The target is glycine cleavage system H protein.

Target sequence: MAEIKGYDMPDELYFHEEHSWARVEGTKVTVGMSDMFQKEAGDIVFVDLPEEEDDVEQGETCGKIQSRKWIGKLVAPVSGEIVEINEDLEDDTSLINSDPYGEGWILVIEAEDGDDLKEELGNLIHGDAVVDFVEAEIKKTEAEKAKA

Starting minibinder: MSEEEIEEVERRMEEAYRMMEREFPPGMKIFGMYYYGPEEQRLLLELNFLQVAFARAKKRGEEELLEEIRREFEEFLREVERYLRRR

The two are predicted to dock like this:
Amino acid sequence: MAEIKGYDMPDELYFHEEHSWARVEGTKVTVGMSDMFQKEAGDIVFVDLPEEEDDVEQGETCGKIQSRKWIGKLVAPVSGEIVEINEDLEDDTSLINSDPYGEGWILVIEAEDGDDLKEELGNLIHGDAVVDFVEAEIKKTEAEKAKA
Amino acid sequence: MSEEEIEEVERRMEEAYRMMEREFPPGMKIFGMYYYGPEEQRLLLELNFLQVAFARAKKRGEEELLEEIRREFEEFLREVERYLRRR
């Protein structure tokens, strides 16, 4: 479990630059939104999610995660078929806030080909690169807020 | 409402979302999140509510609710048009 600048960014996860995370178990990939996302968003009030059997490509916006102030885009961190949706989010979107890496999971993608999945994971932020990613995102945020 | 009509409403809702993003002033982006302004966010939130309600009514086969939500969406579009004229 890695905490970086007050954000929880688990070591085992892969992160997309648009803040979706990926937990890989074979060819099945569980997806949610990062601790950085949920802390800045505040309470999530709506989700608009794809359906099971929909196909997605890495980098494709496949849903919306919305708080009262912010519109977030759910971006697929890997390509594949959506095989599971977290139905609990229909009743309790706050799971994304309270447990972003556990009960706040959003969907599961099954990759068609393990070699293609391995290549796509190379495009994501993982391991030592996560520290630099977090620091860069904080700097961008400070610059954006200074424009107010 | 026929399946073709339902798909048309869903397409129009998504087109409305894209149109609003084009017409609203550039916003703030932080950690993958977008903020366009207080009125713009209210309008976007209302559209997202309509989309989710419509999808849920479709899934449940609630035909009268589908028609009601379609009418609310048409009124919503007029509200967006009025907003765009004022700015």

All structures and binding effects here are computed, not measured.

For the V52R, K58H variant, predicted binding is worse than for the starting design. Binder Val52, on helix 2, rests against target Asp48. Arginine might be expected to pair with that acid, but instead lies against target Phe46 and hydrogen-bonds to the Val47 backbone. Position 58 makes no steady contact either way, so I suspect V52R.

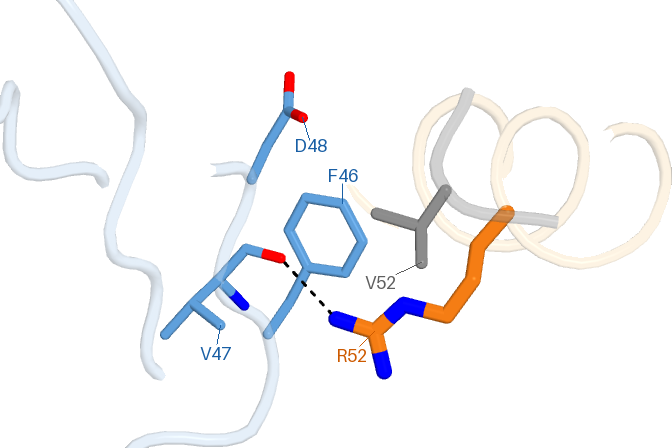
V52R beside target Phe46, Val47 and Asp48, with the old side chain gray, the new one orange and target residues blue. Each close-up shows one of several predicted models, with close polar atoms joined by dashes; the description keeps to bonds found in a majority of the models.

Modeling suggests that, with Q41W and L45V, the starting binder loses affinity. Before mutation, its Gln41 hydrogen-bonds to the backbone of target Lys69, and its Leu45 covers target Phe46 and Gln66. The variant cannot be placed reliably, so crowding at 41 and lost packing at 45 remain guesses.

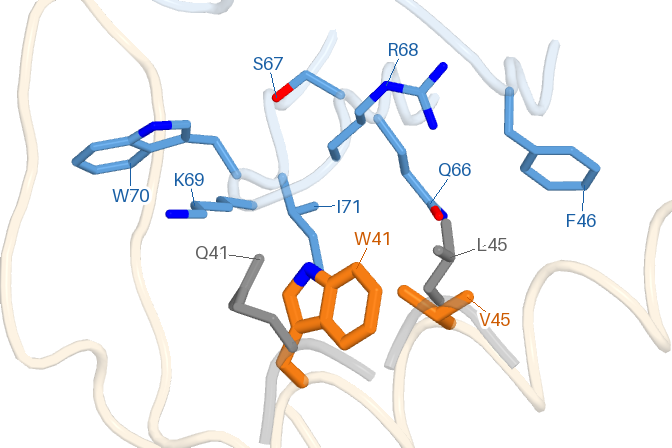
Q41W and L45V with target Phe46 and Gln66 through Ile71.

M28E, F31L and Q41H together give predicted binding about equal to that of the running best, still the starting design. Binder Glu28 gains a salt bridge to target Lys69, and binder His41 bonds to the target backbone at Arg68 and Lys69. Meanwhile, the smaller Leu31 reaches less target surface, and binder Lys29 loses its bridge to target Glu18. Gains and losses may cancel.

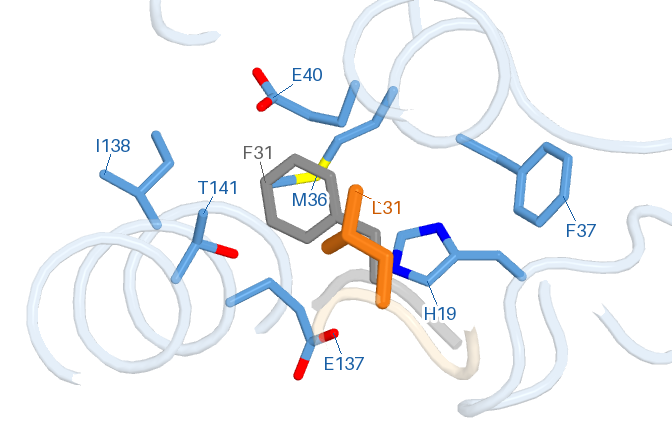
F31L among target His19, Met36, Glu40 and Glu137.

The Y34K, Y35R, Q41H variant is predicted to bind better and becomes the running best. Binder His41 lies along target Arg68 through Ile71, hydrogen-bonding to the backbone of Ser67 and Arg68. On binder strand 2, Lys34 preserves the backbone pairing with target Ile71, while Arg35 leans on target Trp70, close to the like charge of Lys69. A compact polar ring plausibly suits this target loop, but no mutation is isolated.

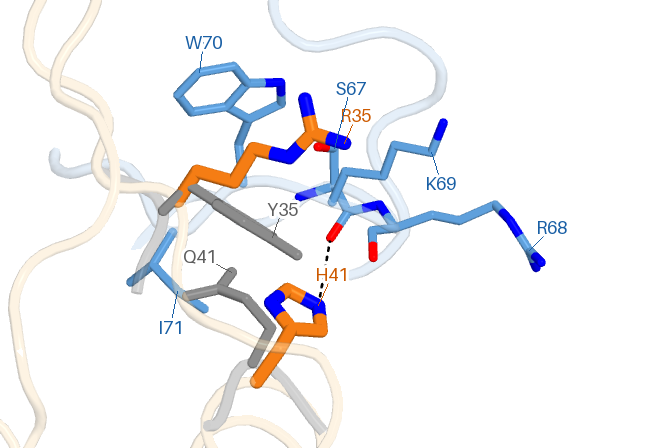
Q41H and Y35R against target Ser67 through Ile71.

With M33V, Y36W and V52L, the modeled binder loses a great deal of affinity and has no dependable pose. In the running best, binder Met33 reaches among target Phe37, Glu40, Ala41, Trp70 and Gly72, a space that short, branched valine probably cannot fill. Changing binder Tyr36, against target Ile71, or binder Val52, against target Phe46 and Asp48, could also contribute.

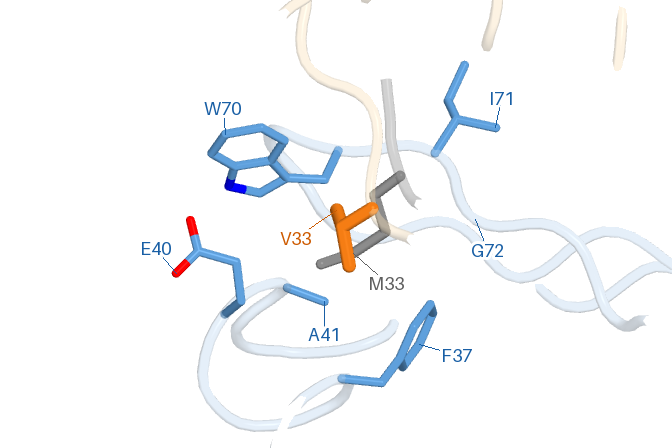
M33V among target Phe37, Glu40, Ala41 and Trp70.

For K29E with F31G, predicted binding falls below that of the running best. Phe31, in the binder's loop, nestles against target His19, Met36, Glu40 and Glu137; glycine only grazes His19 and Glu137 and may loosen the loop. Position 29 merely brushes target Glu144 before and after, making the missing ring the likelier cause.

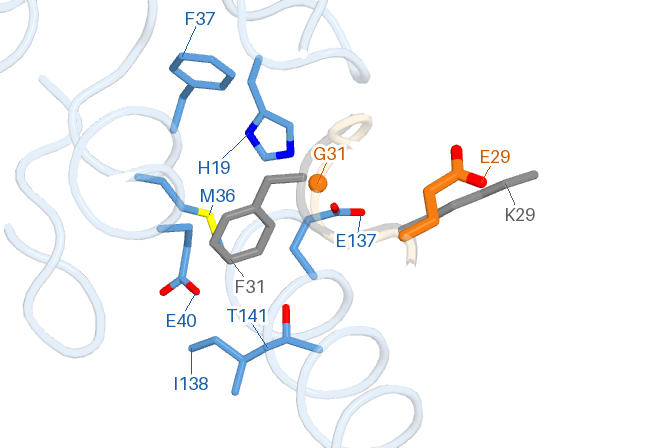
F31G and K29E with target His19, Met36, Glu40 and Glu137.

For the K34F, R35E variant, the computed interface is weaker. Binder residue 34 keeps its backbone bond to target Ile71, and residue 35 still touches target Trp70. Removing the positive charge near target Lys69 looks helpful, although no salt bridge forms there. The contacts do not explain this loss.

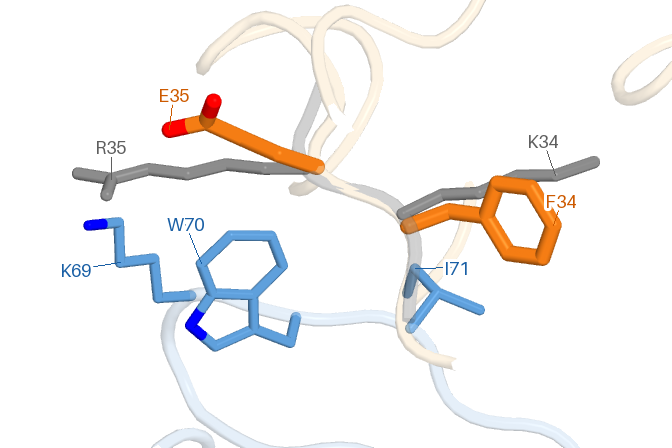
K34F and R35E beside target Lys69, Trp70 and Ile71.

Modeling suggests that, after G27K, F31I and F49L, the binder roughly retains its affinity, and the running best stands. Binder Ile31 holds target His19, Met36 and Glu40, trading Glu137 for Phe37, so this site seems not to require an aromatic ring. Binder Leu49 settles against target Phe46, while binder Lys27 finds no lasting partner.

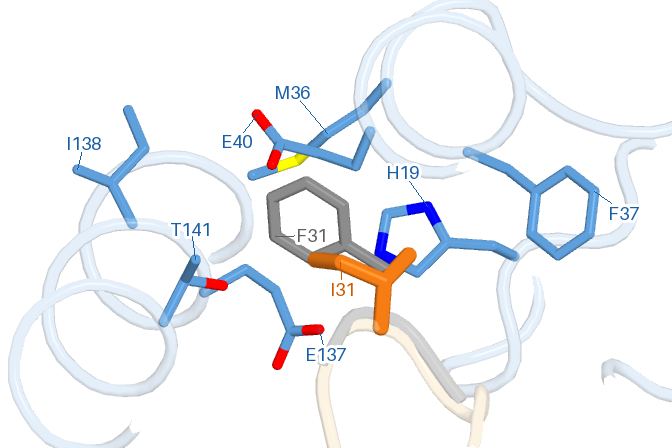
F31I among target His19, Met36, Phe37 and Glu40.

K29L, Q51R and V52A give weaker predicted binding than the running best. Binder Gln51 hydrogen-bonds to target Lys64; arginine puts a like charge there instead, and binder Glu14 loses its salt bridge to the same lysine. Binder Ala52 no longer reaches target Asp48, while position 29 stays marginal. Repulsion and thinner packing may both matter.

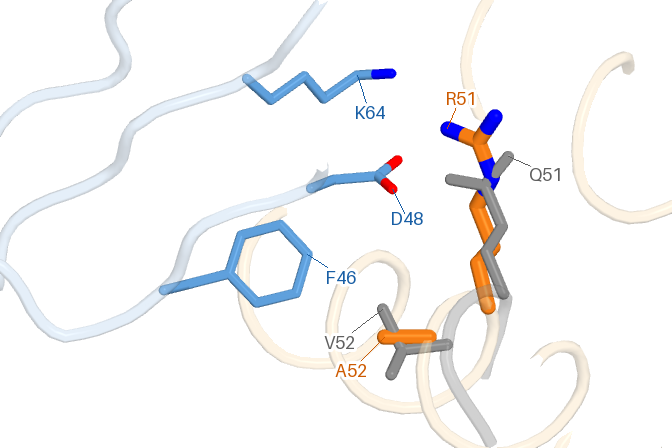
V52A and Q51R with target Phe46, Asp48 and Lys64.

The M28F, N48Q variant is also predicted to bind worse. Binder Phe28 keeps target Trp70 and adds Glu144 and Lys145. However, the longer Gln48 loses the hydrogen bond that binder Asn48 makes to target Gln66, and binder Gln51 loses its bond to target Lys64. The extra packing apparently does not make up for those polar contacts.

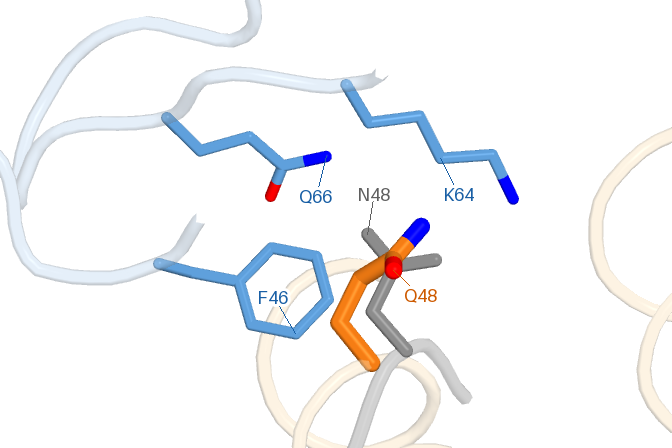
N48Q beside target Phe46, Lys64 and Gln66.

With K34W and L45W, the modeled binder loses affinity. Binder Trp34 adds contact with target Lys73, while binder Trp45 hydrogen-bonds to target Gln66 but gives up Phe46. Binder His41 also loses its bond to target Ser67 and its packing against Arg68, suggesting that the added bulk disturbs the neighboring fit.

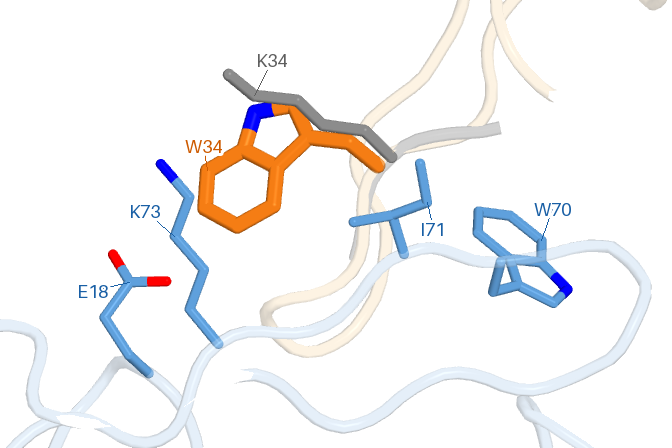
K34W with target Glu18, Trp70, Ile71 and Lys73.

For I30S with R35F, predicted binding is far below that of the running best, and no reliable complex emerges. Binder Ile30, on strand 1, lies among target Glu40, Trp70, Thr141, Glu144 and Lys145. A small polar serine would probably leave that space unfilled, though replacing binder Arg35 beside target Trp70 may share the blame.

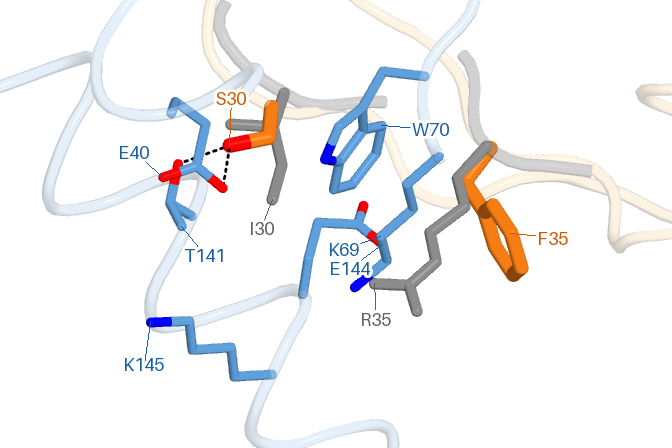
I30S and R35F with target Glu40, Lys69, Trp70 and Thr141.

For the M28R, R35L variant, the computed interface is much weaker. Binder Met28 lies against target Trp70, whereas arginine leaves the ring and touches only Glu144. Binder Leu35 contacts target Lys69 and Trp70. Losing methionine's flexible, nonpolar cover on the indole is a plausible cause, although every variant that replaces Arg35 has also fared worse.

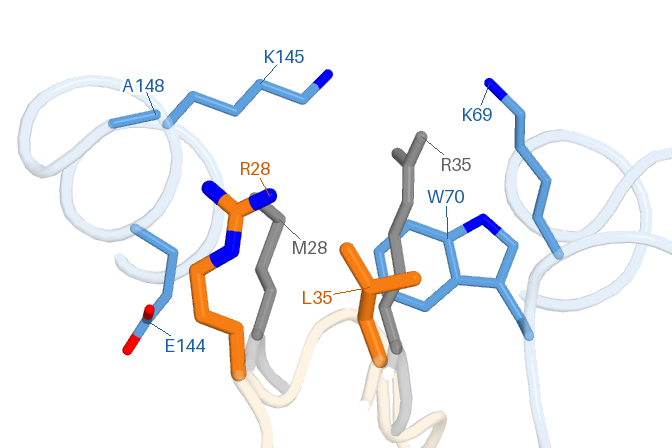
M28R and R35L with target Lys69, Trp70 and Glu144.

Modeling suggests that, with I30V and F31L, the binder gains affinity, and both mutations join the running best. Binder Val30 keeps all of isoleucine's target partners except Lys145, and binder Leu31 keeps those of phenylalanine. Slightly smaller hydrophobic side chains may seat more comfortably, but the contacts show no clear reason, and F31L earlier appeared in a neutral combination.

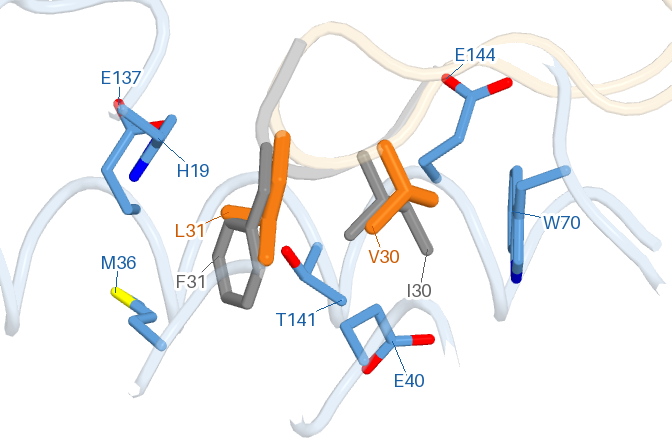
F31L and I30V among target His19, Met36, Glu40 and Trp70.

K29A, K34R and R56V give far weaker predicted binding than the running best. Binder Lys29 now has a backbone hydrogen bond with target Glu144, which disappears with alanine. Binder Arg34 keeps the pairing with target Ile71, and binder Val56 loses a faint contact with target Glu90. These modest changes hardly account for so large a drop.

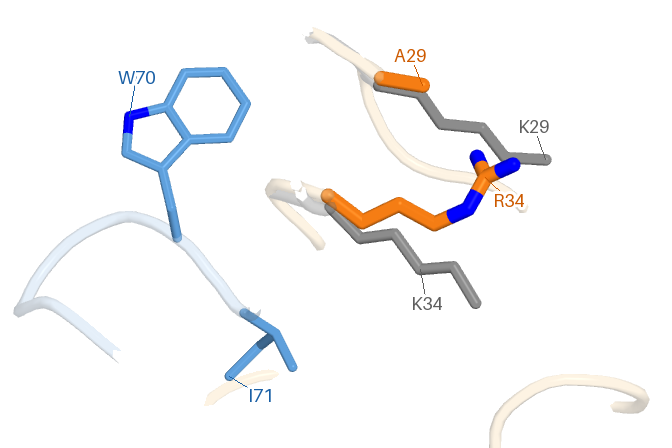
K34R and K29A with target Trp70 and Ile71.

The L31A, M33S, R56Y variant is predicted to bind far worse, without a trustworthy pose. Binder Leu31 and Met33 together cover the target helix bearing Met36, Phe37 and Glu40, so shrinking both probably strips away central hydrophobic packing. The effect of replacing binder Arg56, near target Glu90, cannot be separated out.

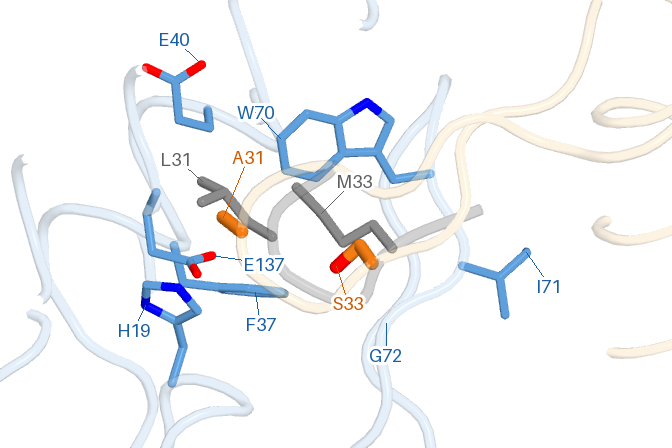
L31A and M33S with target His19, Phe37, Glu40 and Trp70.

With F49R and A55R, the modeled binder gains affinity, and both mutations are kept. Binder Arg49 lies against target Phe46, as phenylalanine does. Where binder Ala55 has no steady partner, arginine forms a salt bridge with target Asp48, and binder Asn48 gains a hydrogen bond to that same acid. This polar network plausibly outweighs the lost bridge between binder Glu14 and target Lys64, though neither mutation is tested alone.

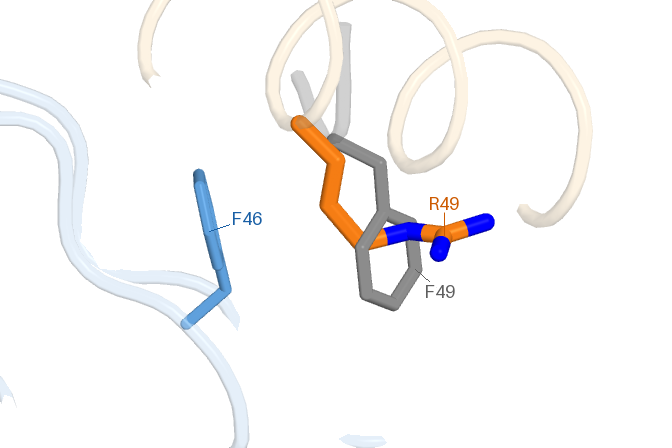
F49R beside target Phe46.

This last variant is the overall best, with a confidently modeled interface and far better predicted binding than the start. It carries I30V, F31L, Y34K, Y35R, Q41H, F49R and A55R.

Final sequence: MSEEEIEEVERRMEEAYRMMEREFPPGMKVLGMKRYGPEEHRLLLELNRLQVAFRRAKKRGEEELLEEIRREFEEFLREVERYLRRR

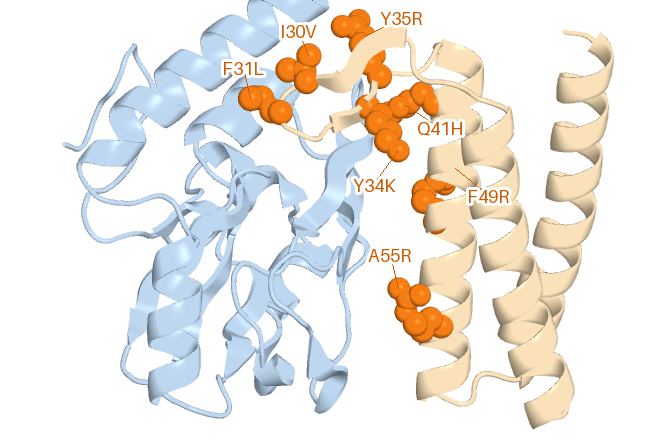
The final complex, with the target pale blue, the binder pale orange and side chains that differ from the start as orange spheres.

The predictions favor a hydrophobic binder patch around target Trp70 and the neighboring helices: methionine at 28 and 33, valine at 30 and leucine at 31. Beside it, they favor backbone pairing from binder Lys34 to target Ile71, arginine at 35 despite the nearby positive charge, and histidine at 41 to bond with the target's loop backbone. Along binder helix 2, they favor Leu45, Arg49 and Val52 against target Phe46, asparagine at 48 bonding to target Gln66 and Asp48, and arginines at 55 and 56 pairing with target Asp48 and Glu90, respectively.

Because the mutations come in groups, these individual preferences are inferences. With that caution, the predictions argue against tiny or polar side chains at binder positions 30, 31 and 33, tryptophan at 41 or 45, and a positive charge at 51 facing target Lys64.